Designing an antibody Fv against a TumE family protein

A lone tryptophan sits on a strand among the many charged side chains of this site. The target is a toxin-antitoxin system TumE family protein from Oculatella sp. LEGE 06141, and the binder is an antibody Fv.

Target: MLDGEIGCLGGLVIRVEKLIRIVSQDPQEPLVQTEWYAYNASLRNNHNIFRYDNQDEDFNFRLGHADPHHKHTFDWCTGNELSESPLWVGAEKWPTLGDVLHELEDWYWKHKELLSNPEDYPELDLR

Starting design: VH: EVKLLESGPGLVAPSESLSITCTISGFPLTYNGVSWIRQPPGKGLEWLGVIGWNGNTAFNSLFKSRLSITRDNSKSQVFLEMDSLQTDDTAMYYCAKNQSPLGLPYWGQGTSVTVSS VL: EIVMTQSPKFMSTSIGDRVNITCKATQNIENRLTWYQQKPGQSPQALIFLASYRHTGVPARFTGSGSGTDFTLTINNVKSEDLADYFCLQLRGLPRTFGSGTKLEIK

Computed backbone of the complex, before any changes:
């Protein structure tokens, strides 16, 4: 199980939880598969913005779909999940972590004037 | 480090209500939910319900009419409410981190509840 | 609702033995089965998830096997610290349901 957090501009974070399995065709060059994931974008220690996952708690969402890959969306001001959430994404379109980072960066630039911030930027050596 | 700690009343009179608080550290409630489990003396584990990372709840069908699970994300607390207690509700009550597919990887120490006149 | 039938209810064994504990589900739960250990006076601790993966820090002598409806927890080379109750939990459906438990004693 991999579990970690990526700090982003504006005090935004992505929480990553992944269960990976080593599937080896060559013991010296192992192949890795993701069994389970959650990519959770939020304000630091605050409201969620969006989340991608394939968690089994949402298997009722799978009804009529081939797989459980989906996206949750939120009202980031209140923390409430939106009524159209979750949205089915599908196994062929689920994002990489890089895709999630880009989506959150796009969200930041659209909303940055509404964010409170001095701890929200990486500290740089200004000397 | 993940920690969960239950706090409850210890003794409850029959027909009264139970309130238990689970205080959490090591993960935000917006990332992972919390399940509630009880264990009557000398008996097995009984799953009561869950509040998910998104705030949605699910309950054991035997207790659904008597249970409420709520949370306060800013205080890292989850609350179990159970109405109309009877003597067979005497048990150890646990909260646990809900983390699919790992299930319940971290449990609190439990709080004992006795229902007696 | 998915019922989990666990056996045996009670087992007495000796240090160094091999023990098998089984759980059967009333319907296909794929590999969505977890195992827990509860030592006397303690809260349960996670052993196995997804039927066969050990949780971090769990000794290799604990192994899980099975899929579908029939699952087994195997304890090889039983040690005195393995005196505990053992429970399975299915994660395929809501409500979640535990097995009835197995009490393991060491002679």
């Amino acid at each position: 199980m991999l579990d970690g957090e990526i700090g982003c501009l504006g005090g935004l974070v992505i929480r990553v939880e992944k269960l990976i399995r080593i599937v080896s065709q060559d013991p010296q060059e192992p192949l890795v598969q993701t069994e389970w994931y959650a990519y959770n974008a939020s304000l630091r220690n605050n409201h969620n913005i969006f989340r991608y996952d394939n968690q089994d708690e949402d298997f009722n969402f799978r009804l009529g779909h081939a797989d459980p890959h989906h996206k949750h969306t939120f009202d980031w001001c209140t923390g409430n999940e939106l009524s159209e959430s979750p949205l089915w994404v599908g196994a062929e379109k689920w994002p990489t972590l890089g895709d999630v980072l880009h989506e959150l960066e796009d969200w930041y630039w659209k909303h940055k004037e509404l964010l409170s911030n001095p701890e929200d930027y990486p500290e740089l050596d200004l000397r | 480090e993940v920690k969960l700690l239950e706090s409850g009343p210890g003794l409850v009179a029959p027909s009264e209500s139970l309130s238990i608080t689970c205080t959490i550290s090591g993960f935000p409630l917006t990332y992972n939910g919390v399940s509630w489990i009880r264990q009557p003396p000398g008996k097995g584990l009984e799953w009561l319900g869950v509040i998910g990372w998104n705030g949605n709840t699910a309950f054991n069908s035997l207790f659904k009419s008597r249970l409420s699970i709520t949370r306060d994300n800013s205080k890292s607390q989850v609350f179990l409410e159970m109405d109309s207690l009877q003597t067979d509700d005497t048990a150890m009550y646990y909260c646990a981190k809900n983390q699919s597919p790992l299930g319940l990887p971290y449990w609190g120490q439990g709080t004992s509840v006795t229902v007696s006149s | 609702e998915i019922v989990m039938t666990q056996s045996p209810k009670f087992m007495s064994t000796s240090i160094g033995d091999r023990v098998n504990i089984t759980c059967k589900a009333t319907q296909n739960i794929e590999n969505r089965l977890t195992w827990y250990q509860q030592k006397p006076g303690q809260s349960p601790q996670a052993l196995i998830f997804l039927a066969s993966y050990r949780h971090t820090g769990v000794p290799a002598r604990f192994t899980g096997s099975g899929s579908g409806t029939d699952f087994t927890l195997t304890i090889n080379n039983v040690k005195s610290e393995d005196l505990a109750d053992y429970f399975c939990l299915q994660l395929r459906g809501l409500p979640r349901t535990f097995g009835s438990g197995t009490k393991l004693e060491i002679k």

Every structure and effect described here comes from computer prediction, not measurement. Numbering is sequential along each chain, and residues without a heavy-chain or light-chain label are the target's. Each mutant is made from, and compared with, the template: the best design so far.

1. What does light-chain L50W do in CDR-L2? Prediction: Computed binding holds about level. The leucine only grazes Leu19, whereas tryptophan rests against Leu19 and Trp36, and heavy-chain Gln99 gains a hydrogen bond to Asp3. These additions bring no clear benefit, so the template stays.

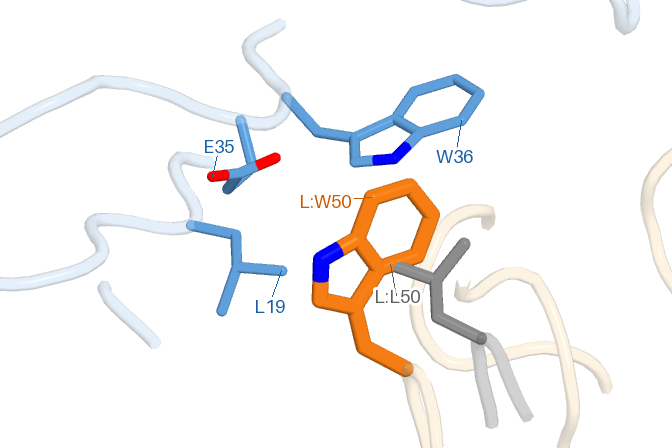
Light-chain L50W near Leu19, Glu35 and Trp36, with the old side chain gray, the new one orange and target residues blue. In every panel, a dashed line is a polar contact in that particular model; a bond that most other predictions lack is treated as absent in the text.

2. How does heavy-chain Q99A fare in CDR-H3? Prediction: Computed binding goes down, and the edit is dropped. Alanine gives up glutamine's light touch on Glu17. A polar side chain may help here, although so faint a contact explains little.

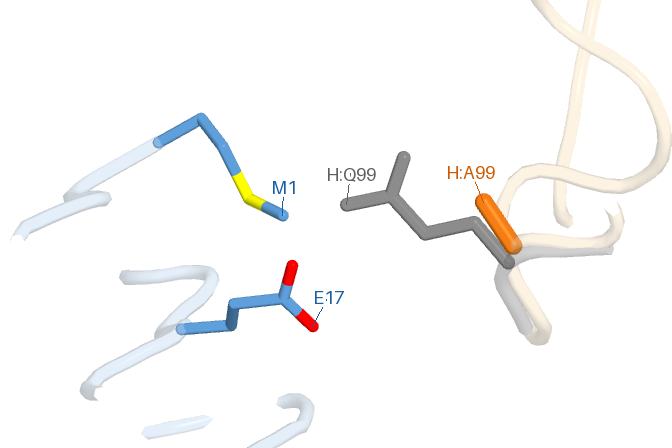
Heavy-chain Q99A near Met1 and Glu17.

3. What follows from heavy-chain W53F in CDR-H2? Prediction: Computed binding goes up, and this mutant becomes the template. Both rings lie against Arg51, His72 and Phe74. With the partners unchanged, the smaller ring may simply fit better.

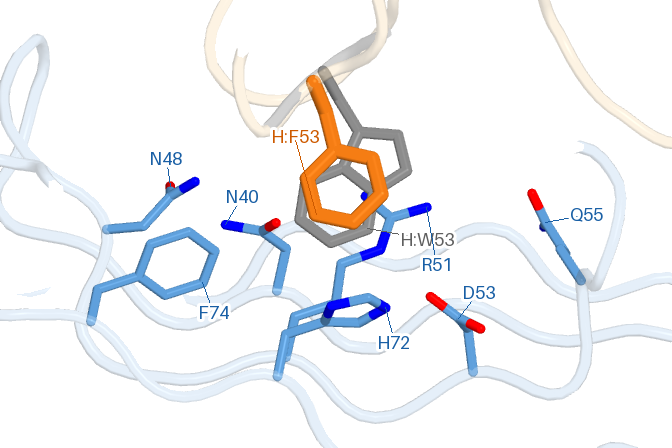
Heavy-chain W53F near Arg51, His72 and Phe74.

4. What if heavy-chain Q99R joins light-chain R96Y in CDR-L3? Prediction: Computed binding goes down, so neither is kept. A salt bridge replaces glutamine's hydrogen bond to Glu17, and tyrosine brushes Phe59 where the old arginine had no steady partner. Heavy-chain Asn98 loses its hydrogen bond to Glu57, but neither edit can be singled out.

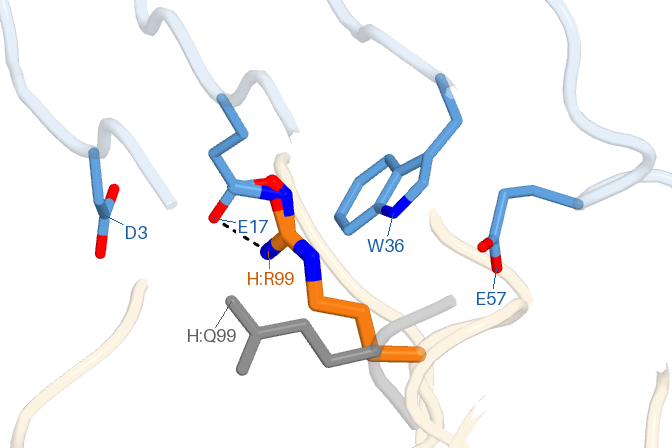
Heavy-chain Q99R near Asp3, Glu17, Trp36 and Glu57.

5. How do heavy-chain Y31F, F53Y and N54Y act across CDR-H1 and CDR-H2? Prediction: Computed binding goes down, and the template stays. Removing the hydroxyl at heavy-chain position 31 costs hydrogen bonds to the backbone of Arg15 and Ala38. Heavy-chain Tyr53 bonds to Arg51, Asp53 and His72 but leaves Phe74, while heavy-chain Tyr54 trades a hydrogen bond to Glu81 for packing.

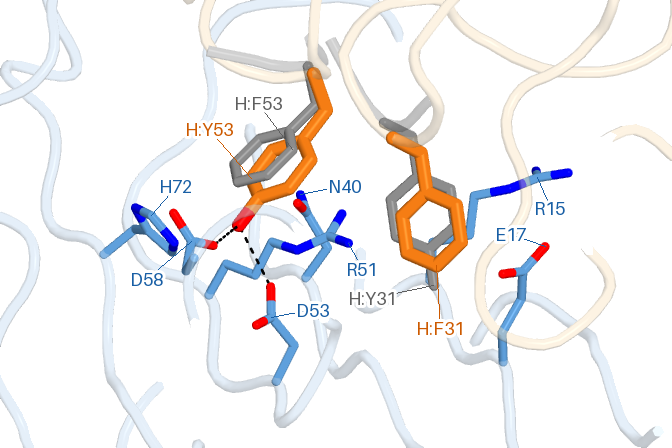
Heavy-chain Y31F and F53Y near Arg15, Arg51, Asp53 and His72.

6. What comes of heavy-chain P28S, Y31S and F53E in the same loops? Prediction: Computed binding goes down sharply, and all are discarded. The Fv has no reliable placement, so its new contacts are unknown. The proline had no steady partner, but both rings packed against the target, and losing them together may be the cause.

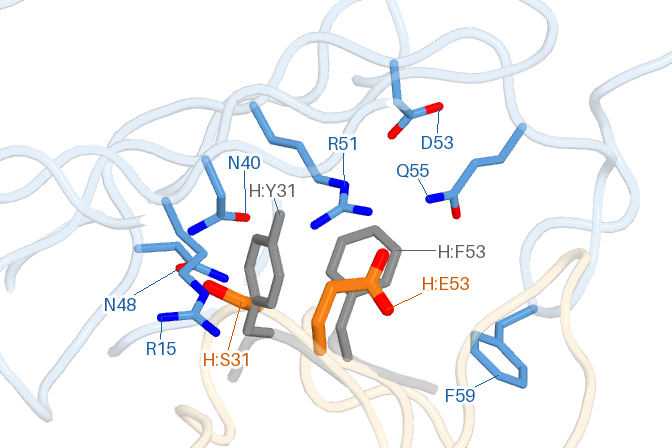
Heavy-chain Y31S and F53E near Arg15, Asn40 and Arg51.

7. What about heavy-chain N56H in CDR-H2 with Q99H and S100R in CDR-H3? Prediction: Computed binding goes down, leaving the template unchanged. Heavy-chain His56 skims Glu81, and heavy-chain His99 keeps the bond to Glu17. The arginine lies along Gln55 and Asp56 without serine's hydrogen bond to Glu57. The Fv shifts, perhaps to accommodate the added bulk.

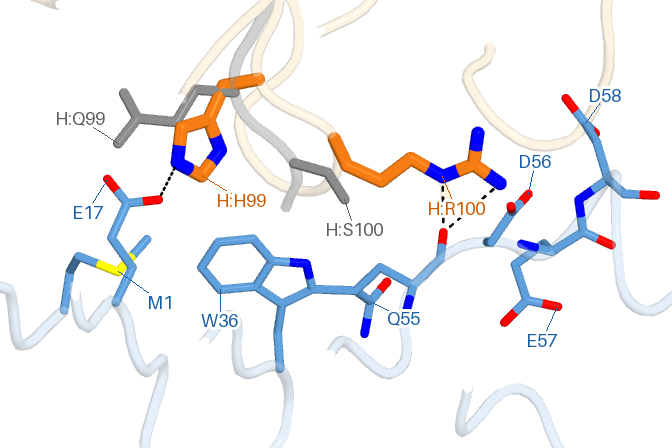
Heavy-chain S100R and Q99H near Glu17, Trp36, Gln55 and Glu57.

8. Where do heavy-chain T30N, Y31D and F53D lead? Prediction: Computed binding goes far down, and none is kept. No dependable bound arrangement emerges. The old residues contacted Asn48, Arg15 and the surface around Arg51, and short carboxylates, costly to strip of water, probably cannot replace the rings' packing.

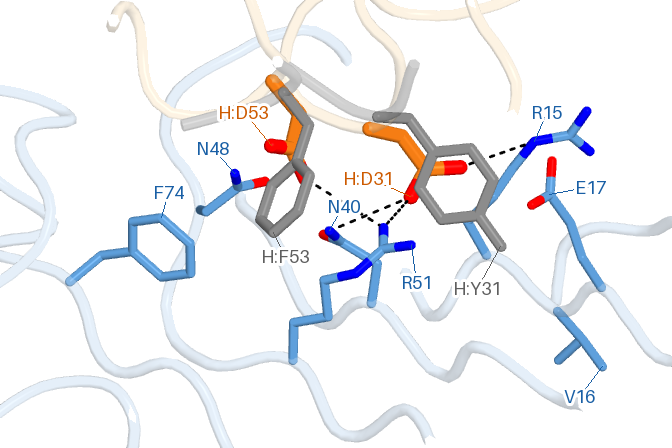
Heavy-chain Y31D and F53D near Arg15, Glu17, Arg51 and Phe74.

9. What does heavy-chain F53Y do alone? Prediction: Computed binding goes down, so phenylalanine stays. Tyrosine adds hydrogen bonds to Asp53, Asp58 and His72 but loses contact with Phe74. The new bonds may not repay the cost of burying a hydroxyl.

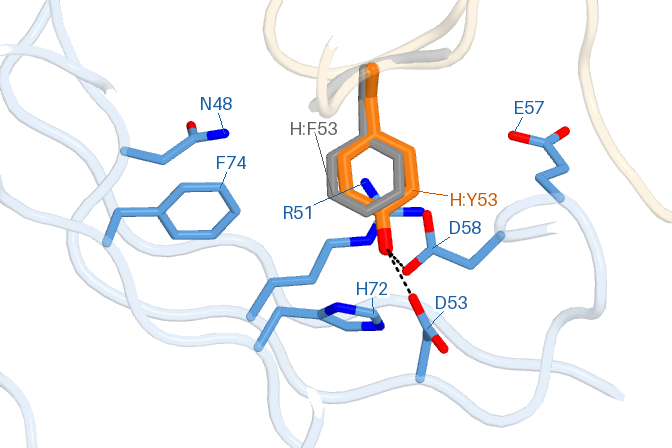
Heavy-chain F53Y near Asp53, Asp58, His72 and Phe74.

10. How does heavy-chain Y31W compare? Prediction: Computed binding barely moves, and the template stays. Tryptophan lies against Glu5 and Arg15, giving up tyrosine's side-chain hydrogen bonds. The bond from its backbone to Arg51 survives, which may explain the tolerance.

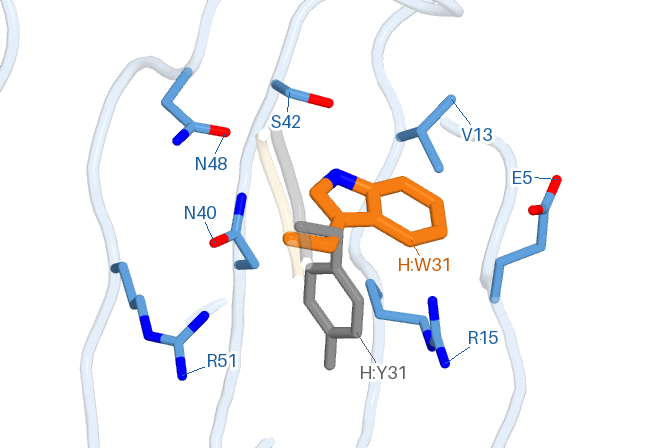
Heavy-chain Y31W near Glu5, Arg15 and Arg51.

11. What happens with heavy-chain G52F in CDR-H2 and light-chain Y53R in CDR-L2? Prediction: Computed binding goes up, and both enter the template. Phenylalanine reaches Asp58 where glycine had no steady contact, and arginine replaces tyrosine's faint touch on Arg21 with a salt bridge to Glu35. Charge pairing plausibly helps, though the two edits share the result.

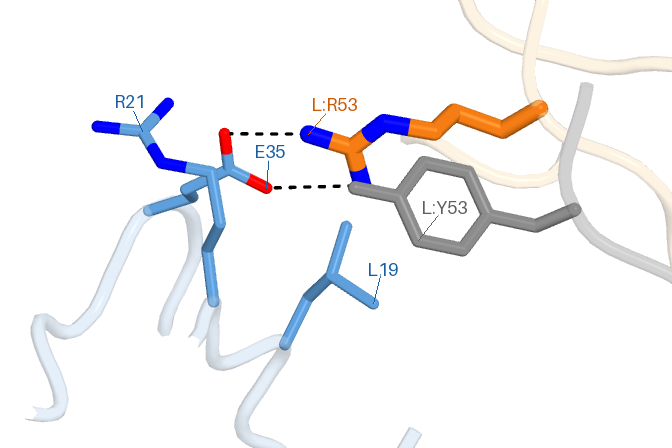
Light-chain Y53R near Leu19, Arg21 and Glu35.

12. What do light-chain R92K and L94Y do in CDR-L3? Prediction: Computed binding is about the same, and neither is adopted. Lysine loses arginine's salt bridge to Asp56 and packing against Phe61. Tyrosine hydrogen-bonds to Glu57, whereas leucine's backbone bonded to Asn60. Gains and losses may cancel.

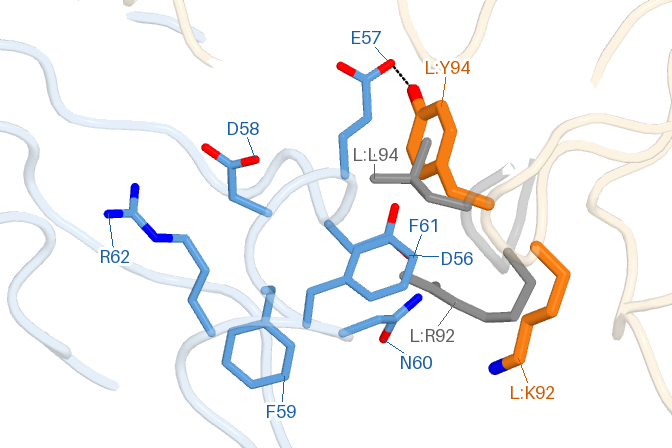
Light-chain R92K and L94Y near Asp56, Glu57, Asn60 and Phe61.

13. How do heavy-chain Y31S, F52Y and S100G fare together? Prediction: Computed binding goes up, making this mutant the template. Serine keeps the contacts with Arg15, Asn40 and Arg51, tyrosine only grazes Asp58, and glycine gives up bonds to Gln55 and Glu57. The gain may arise nearby, where heavy-chain Lys97 now forms a salt bridge with Asp3, heavy-chain Pro28 meets Arg15 and heavy-chain Gln99 meets Met1.

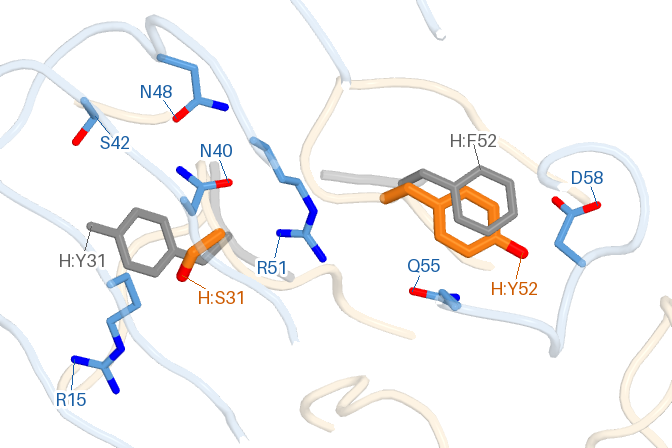
Heavy-chain Y31S and F52Y near Arg15, Asn40, Arg51 and Asp58.

14. What results from heavy-chain Y52N, F53Y and P101L? Prediction: Computed binding goes down steeply, and the template stands. Asparagine contacts Phe59 instead of Asp58, tyrosine keeps the ring's packing while bonding to Asp58 and His72, and leucine replaces proline against Trp36. Heavy-chain F53Y was unfavorable alone, but these contacts do not explain so large a fall.

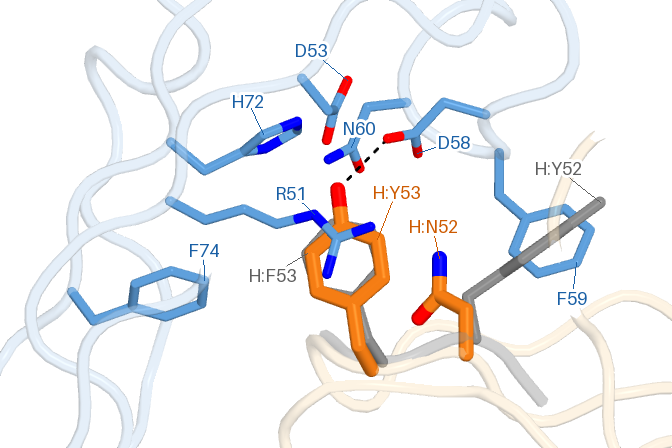
Heavy-chain F53Y and Y52N near Asp58, Phe59, His72 and Phe74.

15. What is the effect of light-chain R96K? Prediction: Computed binding stays roughly level, and arginine remains. Lysine loses the hydrogen bond to the Glu57 backbone and only skims Glu57 and Asp58, suggesting that this bond contributes little.

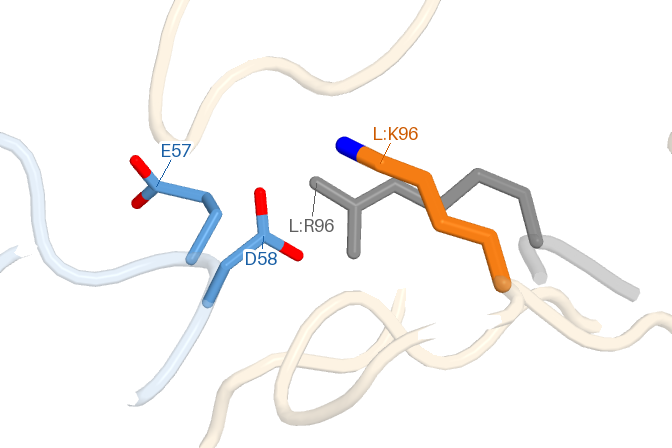
Light-chain R96K near Glu57 and Asp58.

16. What if heavy-chain Q99N accompanies light-chain R53I? Prediction: Computed binding goes down, so both are dropped. The shorter asparagine loses hydrogen bonds to Asp3 and Glu17 and loosens against Met1 and Trp36. Isoleucine cannot form the salt bridge to Glu35. Either loss could be responsible.

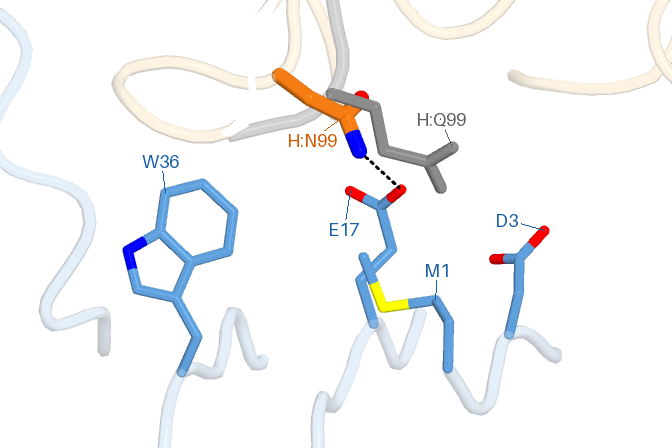
Heavy-chain Q99N near Met1, Asp3, Glu17 and Trp36.

17. How does light-chain L94R fare? Prediction: Computed binding shows no clear change, and the template stays. Arginine turns leucine's slight contact with Asp58 into a salt bridge, which perhaps only offsets the cost of pulling both charges from water.

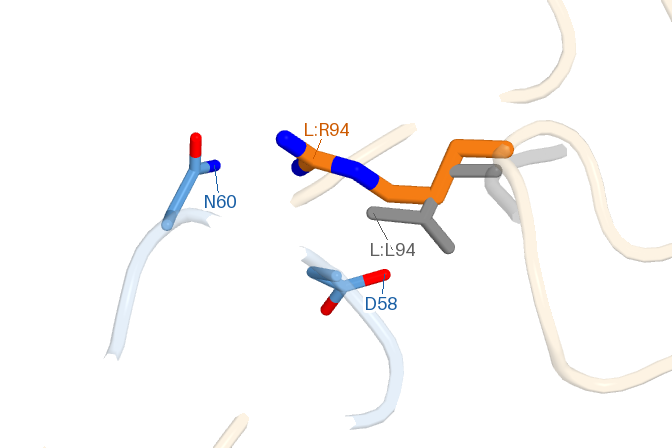
Light-chain L94R near Asp58 and Asn60.

The best design is mutant 13, carrying heavy-chain Y31S, G52Y, W53F and S100G with light-chain Y53R. Its computed binding is far above that of the start, and its interface is predicted with confidence.

Final design: VH: EVKLLESGPGLVAPSESLSITCTISGFPLTSNGVSWIRQPPGKGLEWLGVIYFNGNTAFNSLFKSRLSITRDNSKSQVFLEMDSLQTDDTAMYYCAKNQGPLGLPYWGQGTSVTVSS VL: EIVMTQSPKFMSTSIGDRVNITCKATQNIENRLTWYQQKPGQSPQALIFLASRRHTGVPARFTGSGSGTDFTLTINNVKSEDLADYFCLQLRGLPRTFGSGTKLEIK

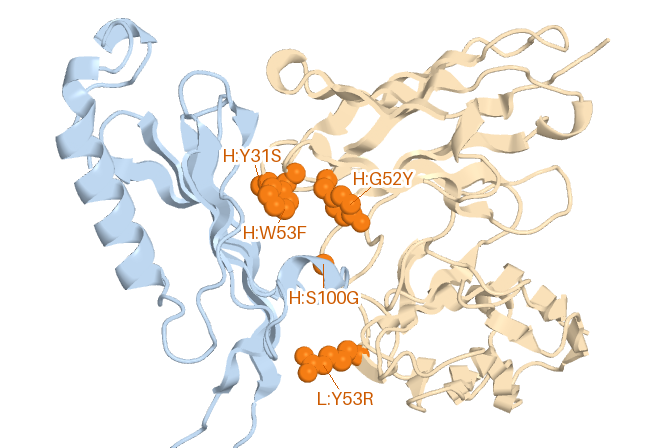
The final complex, with the target pale blue, the binder pale orange and side chains that differ from the start as orange spheres.

The predictions favor phenylalanine at heavy-chain position 53, against Arg51, His72 and Phe74, and glutamine at heavy-chain position 99, reaching Asp3 and Glu17. Heavy-chain position 31 bonds to Arg51 through its backbone and accepts tyrosine, tryptophan or, in suitable company, serine. Nonpolar heavy-chain Pro101 and Leu102 cover Trp36, Met1 and Leu19. Positive side chains suit several target acids: heavy-chain Lys97 pairs with Asp3, light-chain Arg53 with Glu35, and light-chain Arg32 with Asp56 and Glu57.

The predictions disfavor tyrosine at heavy-chain position 53, combinations that put an acid there, and every tested mutant that replaces heavy-chain Gln99. Extra contacts from light-chain positions 50 and 94 bring no clear computed gain.